Minibinder mutants against an AIG2-like protein

The target is Gamma-glutamylcyclotransferase AIG2-like domain-containing protein.

Target sequence: MQTVFVYGTLRAGEVNDIREAAARNEIAEPNLLGTATVRGHLFDFGAYPGLVADEQGVDVIGDVYEIDDELVAVLDEIEAVFPGVEGRFLAREVMVKVDDNVVNCRFYPVTPHAAKGLPEIKSGDWVQYRTTR

Starting binder sequence: HLSGEEEEARQAAIYAYRKKLGKLEMYRNNLRGMIQFDETQLAKAQAAEESAEVAKEKADLRKELRMLRSFLAQVLRDMAEGQAQLDAVEAL

Predicted complex (target, then binder):
């Protein structure tokens, strides 16, 4: 079991909703621990967002799930960079406060270079942004 | 009519095919998003004032788009094949 912070397409109701991903891959149901924030800047890539982690940024909203190690492997694989596609998404960890607990979460930020020149989602809320644009 | 052992084997195959298809669907979704992004960036570069930097960016985007489109085509073929395999096993 590992803990993940999801802020984009893996969020509830999004195209790769993590609960639907687990069900489609025949993996144990993710356990929702709550919502949380990660400091940074959220950018619009069109069909998906990208988070540049930065303490000087805004609160970027996401969901925190406890998930099976097999699902972690699937998420890492689908976020993998194909040969010739460099540096978009990284696999990283961040300390996240969920309720009264601090949890070390896996998450998938982008590099500042990958986000250069893209529209910023200043609210830090991908789901609200996607559904209102 | 399948025996107990045959039905267990059928259920194991259904599980395996569904799991494969689920992963392929996630690949398809991600590849579509990446292609859409690169197409948008290429259109922006095509509209920009020419320079050595813009020319390199366009070349890099075209190369990446060829690779991503090839991967998506393979994923879609594998999904069609996997669905046919699942349909055949479910019909037993």
């Amino acid at each position: 079991m590992q803990t993940v912070f999801v802020y984009g397409t893996l969020r509830a109701g999004e195209v790769n909703d993590i609960r639907e991903a687990a069900a489609r891959n025949e993996i144990a149901e993710p356990n929702l621990l709550g919502t949380a924030t990660v400091r940074g800047h959220l950018f619009d890539f069109g069909a998906y967002p990208g988070l540049v982690a930065d303490e000087q940024g805004v609160d970027v909203i996401g969901d925190v799930y406890e998930i099976d190690d097999e699902l972690v492997a699937v998420l890492d694989e689908i976020e993998a960079v194909f040969p010739g596609v460099e540096g978009r998404f990284l696999a990283r960890e961040v300390m996240v406060k969920v309720d009264d607990n601090v949890v070390n979460c896996r998450f998938y930020p982008v590099t500042p270079h990958a986000a250069k020149g893209l529209p910023e989602i200043k609210s830090g809320d991908w789901v609200q942004y996607r559904t209102t644009r | 009519h399948l025996s107990g052992e045959e039905e267990e084997a059928r259920q194991a195959a259904i599980y395996a095919y569904r799991k494969k298809l689920g992963k392929l669907e996630m690949y398809r979704n991600n590849l579509r998003g990446m292609i859409q992004f690169d197409e948008t960036q290429l259109a922006k570069a095509q509209a920009a004032e020419e320079s050595a930097e813009v020319a390199k960016e366009k070349a890099d985007l075209r190369k990446e788009l060829r690779m991503l489109r090839s991967f998506l085509a393979q994923v879609l073929r594998d999904m069609a094949e996997g669905q046919a395999q699942l349909d055949a096993v479910e019909a037993l």

All structures here are computed, so every effect on binding is a prediction, not a measurement.

Problem: Does the binder's M67->W mutant outperform the starting design at binding?

Solution: No, it is predicted to underperform. M67, on the binder's second helix, rests against target loop residues P83 and V85. Tryptophan yields no reliable bound model, perhaps because its rigid ring cannot fit where flexible methionine does. The starting design remains the current lead.

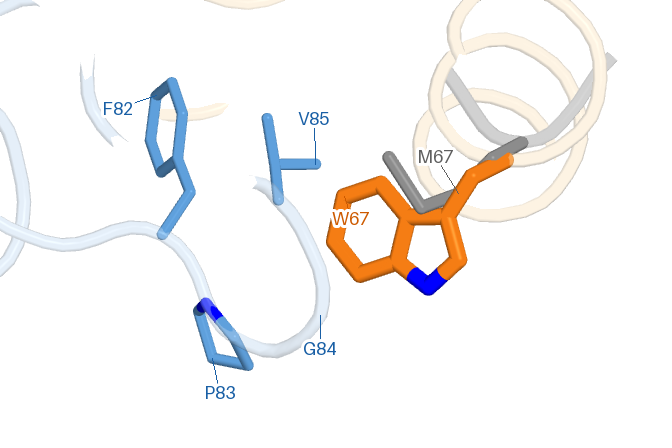
M67->W near target P83 and V85, with the old side chain gray, the new one orange and target residues blue. Here and below, any dashes link polar atoms that lie close in one sampled model; the text follows the consensus of the predictions, so the two can differ.

Problem: How does N30->W affect the thermodynamic favorability of binding?

Solution: Predicted favorability goes down, so N30 stays. From the binder's first helix, it hydrogen bonds to target N16 and the backbone of target I78. The mutant cannot be placed with confidence; a bulky indole probably cannot reproduce those bonds.

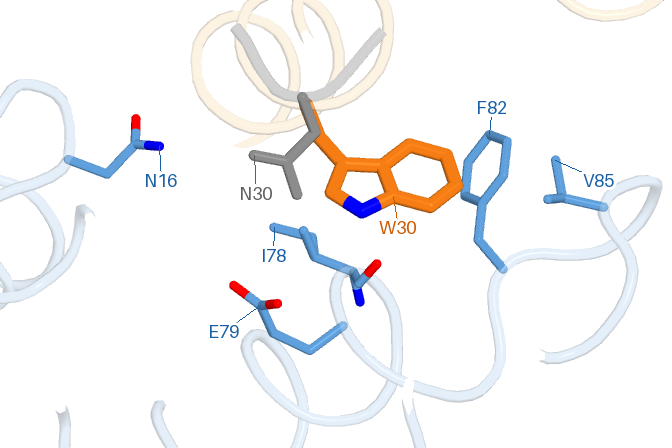
N30->W beside target N16, I78 and E79.

Problem: Is M34->Y an upgrade?

Solution: Yes, a predicted upgrade, and it becomes the current lead. On the first helix, M34 touches target F82, whereas tyrosine also reaches target Y48 and V85. Binder L68 gains contact with target G84 too. The ring seems to suit this partly aromatic patch.

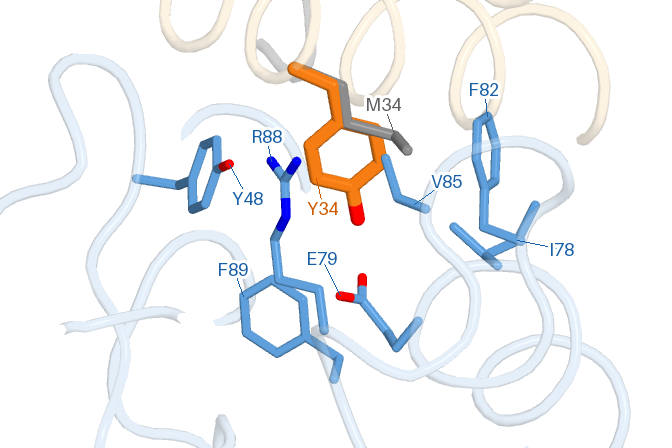
M34->Y among target Y48, F82 and V85.

Problem: Briefly, please, what is the expected effect of N29->H + N30->K + E64->Q?

Solution: It is expected to diminish binding and is set aside. Binder positions 29 and 30 lose their hydrogen bonds, although K30 forms a salt bridge with target E79. Position 64 trades its salt bridge with target R88 for packing on target V85. The new charge pair apparently cannot cover the losses, but no single edit can be blamed.

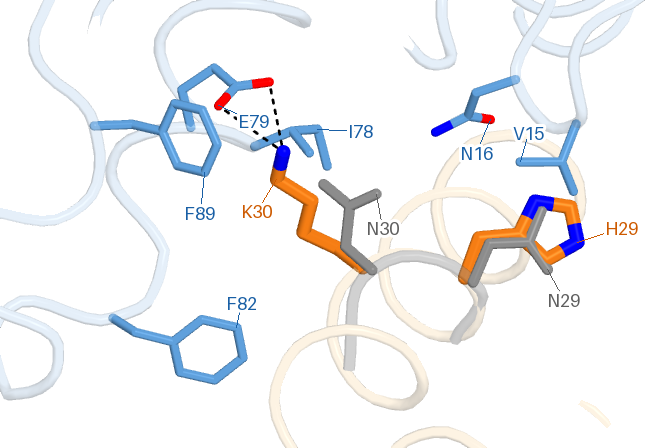
N29->H and N30->K near target V15, N16, I78 and E79.

Problem: F37->W: good idea or bad idea for binding?

Solution: Bad idea; predicted binding drops sharply, and F37 stays. This first-helix ring nestles against target F45, R88 and L118. Tryptophan gives no dependable pose, suggesting that the site has little room for a larger aromatic.

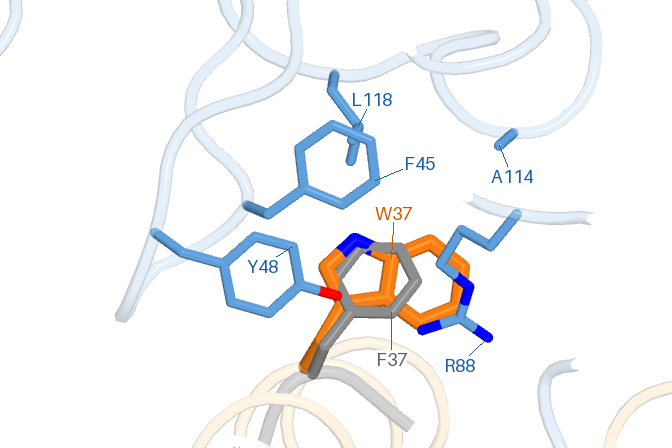
F37->W among target F45, R88 and L118.

Problem: Is the R18->W + G22->N + Q36->W mutant an upgrade or a downgrade?

Solution: A large predicted downgrade, so it is dropped. The original first-helix residues only graze the target: R18 at target R24 and E26, G22 at target R24 and N25, and Q36 at target G46 and A47. Added bulk may crowd the interface, but there is no trustworthy pose to confirm this.

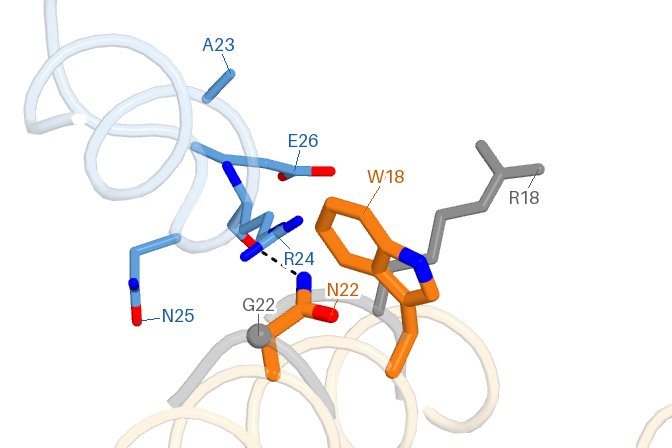
R18->W and G22->N beside target R24, N25 and E26.

Problem: Does the N29->F mutant outperform the current lead?

Solution: No, it underperforms in the prediction, and N29 stays. Phenylalanine lies against target T9, V15 and N16, but the hydrogen bonds from binder N29 and N30 to target N16 both disappear. Broader packing seems a poor exchange for those polar links.

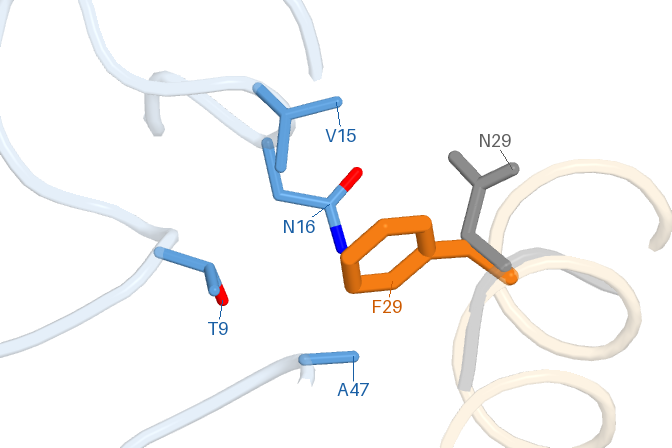
N29->F near target T9, V15 and N16.

Problem: What happens to the favorability of binding with Y27->W + G33->D + F37->L?

Solution: Computed favorability falls steeply, and none of these first-helix edits is kept. Binder Y27 hydrogen bonds to target E77 and lies against target I78 and F82. Binder G33 skims target A47 and Y48, while F37 occupies the site around target F45. No convincing complex emerges, and the edits' effects cannot be separated.

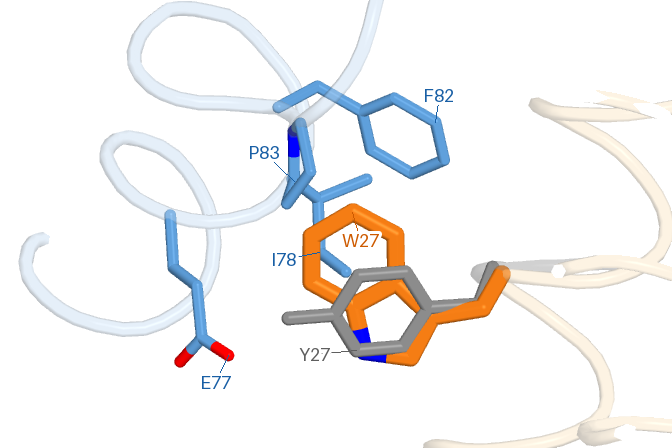
Y27->W laid onto the earlier design's pose, near target E77, I78 and F82.

Problem: Is Y27->K an upgrade?

Solution: No, a predicted downgrade, so Y27 stays. Lysine makes a salt bridge with target E77 but gives up target I78 and F82, and binder L68 leaves target G84. Tyrosine's value probably lies in serving both the acid and its hydrophobic neighbors.

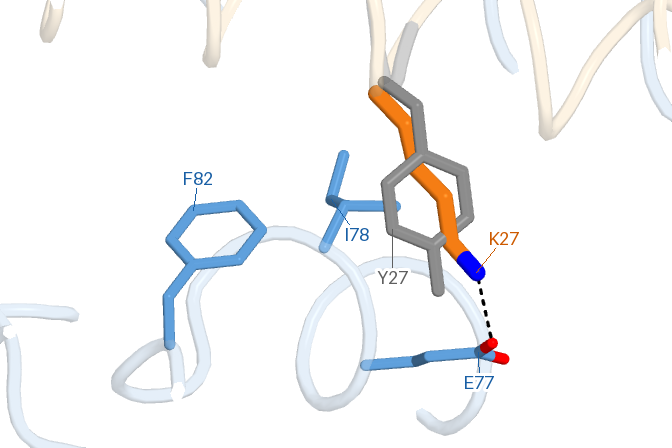
Y27->K beside target E77, I78 and F82.

Problem: In short, what should Y34->L do to binding?

Solution: It is expected to diminish binding greatly, and Y34 stays. Leucine still meets target Y48, F82 and V85, and only binder L68's contact with target G84 is lost. The contacts do not explain so large a drop, though a flat ring may fit more closely.

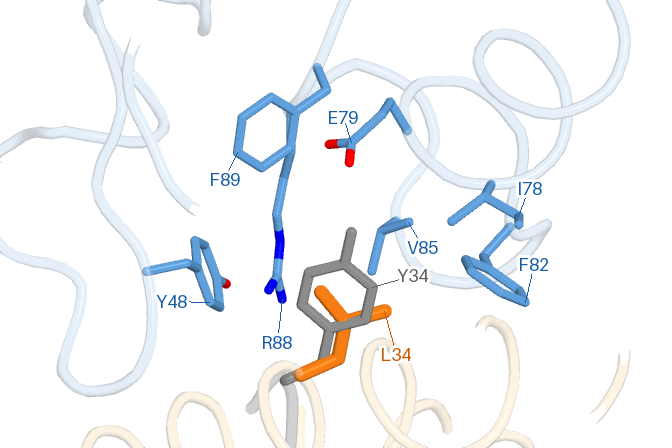
Y34->L among target Y48, F82 and V85.

Problem: How about M26->L, good idea or bad?

Solution: Good idea; predicted affinity rises, making this the current lead. On the first helix, leucine keeps methionine's contacts with target N16, A21 and I78 but loses target V74. Binder G22 gains a backbone hydrogen bond to target N25, and binder E64 meets target G84. The shorter side chain may let the helix settle closer.

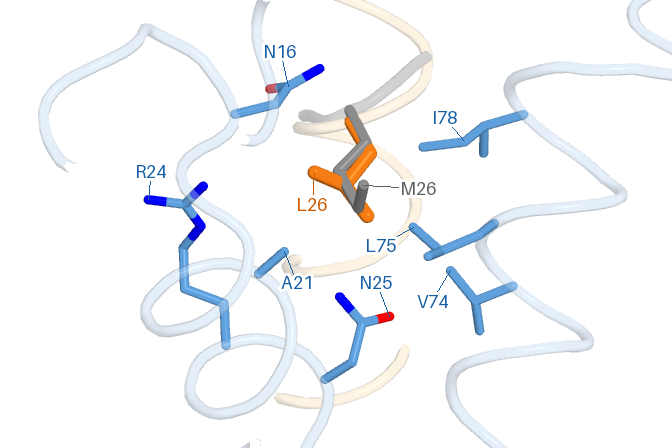
M26->L near target N16, A21, V74 and I78.

Problem: For binding, is Y34->I an upgrade or a downgrade?

Solution: A predicted downgrade, so tyrosine is retained. Isoleucine touches target F82 and V85 but misses target Y48. Binder N29 and E64 also lose their packing on target V15 and G84, respectively. Hydrophobicity alone again seems insufficient here.

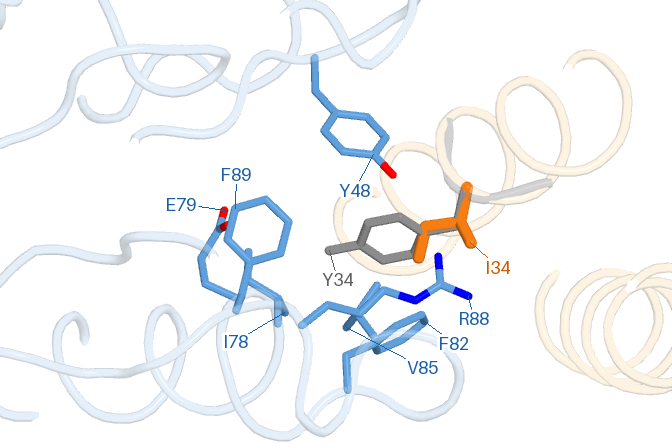
Y34->I among target Y48, F82 and V85.

Problem: Does the Y15->K + E25->W + Q46->E mutant outperform the current lead?

Solution: Yes, it is predicted to, and all three first-helix edits carry forward. Binder E25 forms a salt bridge with target R24; W25 instead spreads across target N16, E20, A21 and R24. K15 keeps contact with target E26 and brings a complementary charge, while position 46 has no lasting contact either way. Binder R18 and N30 gain packing on target E26 and F82, respectively. The broad indole plausibly helps, but its share is not isolated.

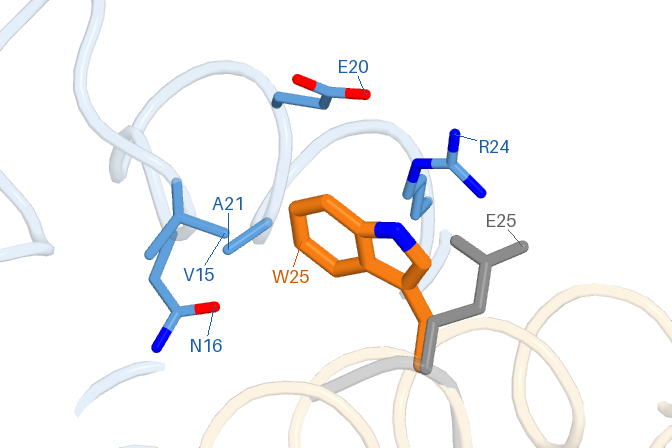
E25->W beside target N16, E20, A21 and R24.

Problem: How is the thermodynamic favorability of binding affected by G22->N alone?

Solution: It goes far down in the prediction, so G22 stays. Glycine's backbone hydrogen bonds to target N25, and with asparagine no credible bound arrangement appears. The helix probably passes too close to the target to fit that side chain.

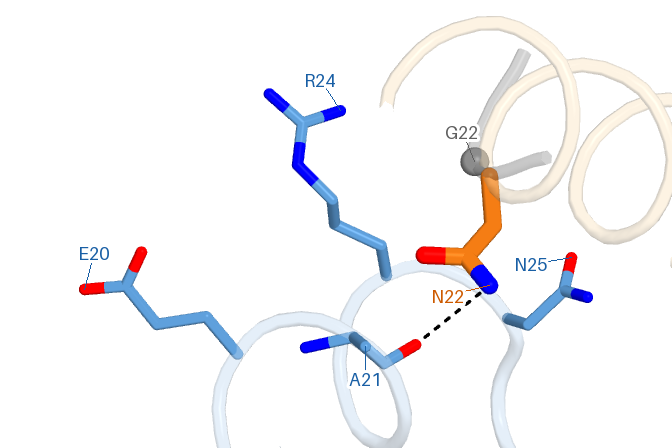
G22->N near target A21, R24 and N25.

Problem: Is K15->E + W25->Y + G33->A an upgrade?

Solution: No, a modeled downgrade, and it is discarded. Binder E15 puts a negative charge beside target E26, and Y25 retains only target R24 from tryptophan's footprint. Binder A33 gains packing on target Y48, while binder K19 loses it on target N25. Repulsion and reduced coverage are plausible causes, neither tested alone.

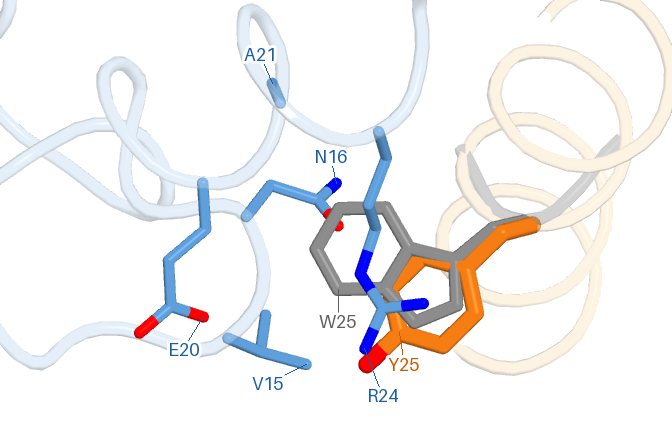
W25->Y beside target N16, E20, A21 and R24.

Problem: Could you sum up the expected effect of D38->Q?

Solution: It is expected to weaken binding severely, so D38 stays. Neutral glutamine loses the first helix's salt bridge to target R88. Binder F37 also parts from R88, and binder Y34 from target Y48 and F82. The charge pair appears to hold the neighboring packing in place.

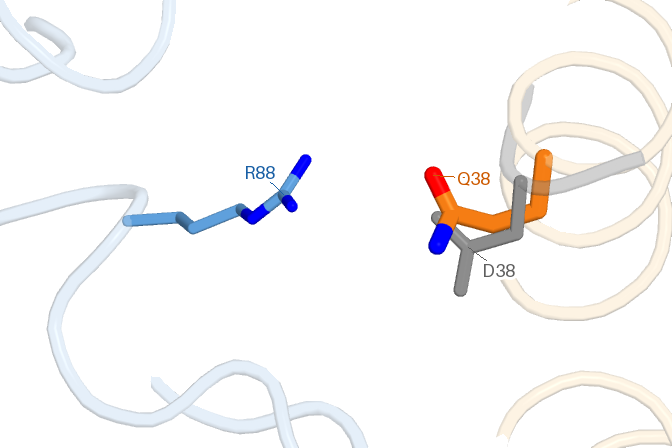
D38->Q beside target R88.

Problem: R18->K + R32->Q + F71->N: good idea or bad?

Solution: Neither, really. Predicted binding holds steady, and the current lead stands. Binder K18 touches target E26 as arginine does, and position 32 has no consistent contact. On the second helix, N71 loses target F82 and only brushes target P83. Binder K19 and N30 shed some packing too, with no evident net cost.

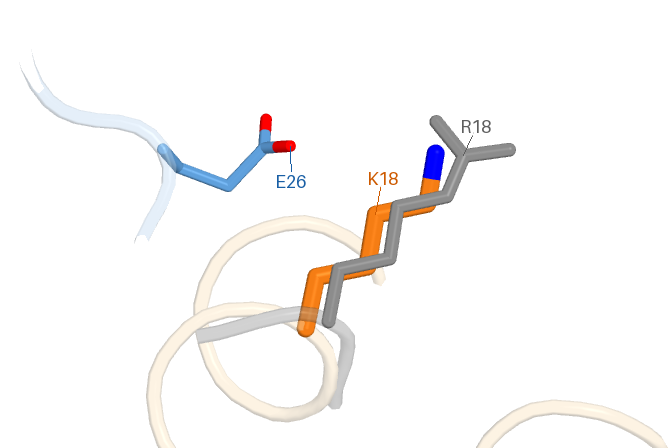
R18->K beside target E26.

Problem: Is F71->A an upgrade or a downgrade?

Solution: Neither; it is a predicted sideways move and is not adopted. Alanine gives up target F82 and P83, and binder N30, Y34 and E64 lose some packing. The contacts do not explain this tolerance, but both replacements of F71 suggest that its ring is dispensable.

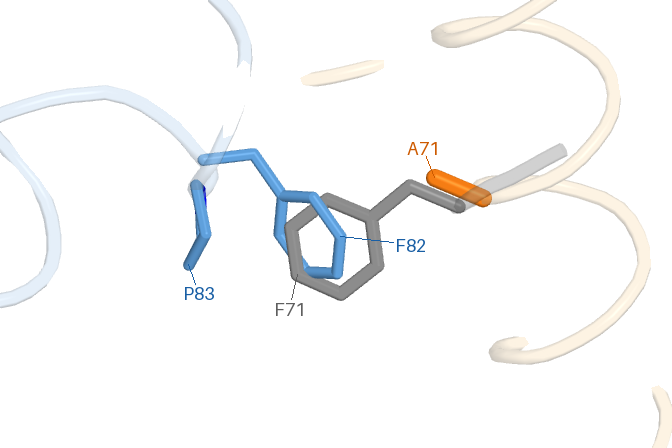
F71->A near target F82 and P83.

Problem: Does the Q36->K mutant outperform the current lead?

Solution: No, they are predicted to perform alike, so Q36 stays. Glutamine lightly touches target G46 and A47, and lysine just grazes A47. The added charge seems to find no partner at this edge of the interface.

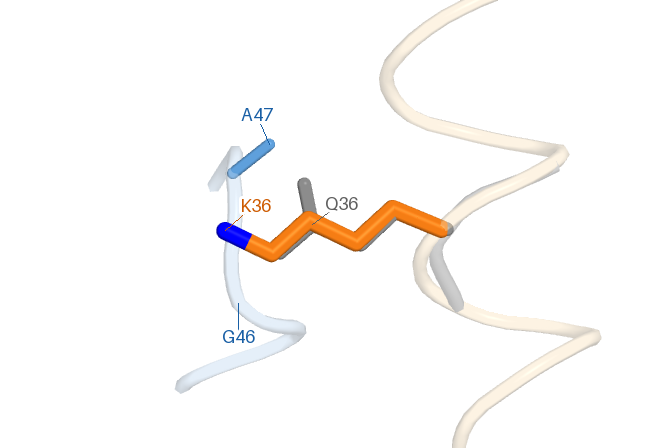
Q36->K near target G46 and A47.

The best design overall carries Y15->K + E25->W + M26->L + M34->Y + Q46->E. It has a confidently modeled interface and is predicted to bind far better than the start.

Final binder sequence: HLSGEEEEARQAAIKAYRKKLGKLWLYRNNLRGYIQFDETQLAKAEAAEESAEVAKEKADLRKELRMLRSFLAQVLRDMAEGQAQLDAVEAL

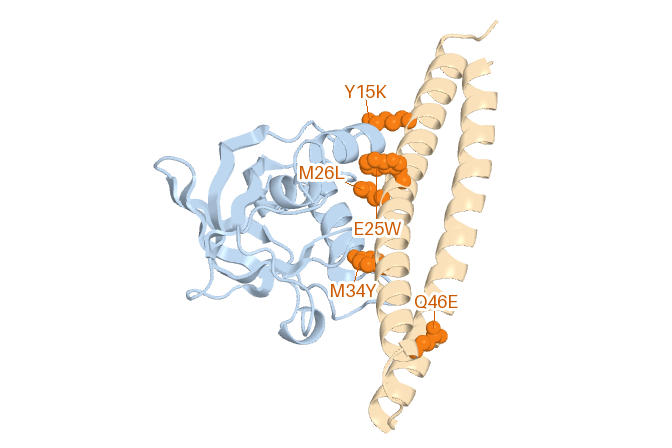
The final complex, with the target pale blue, the binder pale orange and side chains that differ from the start as orange spheres.

The predictions favor an interface carried mainly by the binder's first helix. For packing, they prefer tyrosine at 34 against target Y48, F82 and V85, phenylalanine at 37 by target F45, tyrosine at 27 across target E77, I78 and F82, and leucine at 26 by target A21. Binder W25 and K15 are also favored, although that evidence comes from combined edits.

For polar contacts, they favor asparagines at 29 and 30 bonding to target N16, and aspartate at 38 paired with target R88. Binder K19, K23 and E64 form modeled salt bridges with target E70, E77 and R88, respectively, though none is tested alone. Binder position 71 tolerates smaller residues, and 36 accepts lysine.

The models argue for keeping glycine at binder position 22, and for avoiding tryptophan at 30, 37 or 67, aliphatic side chains at 34, and trading established hydrogen bonds for extra bulk.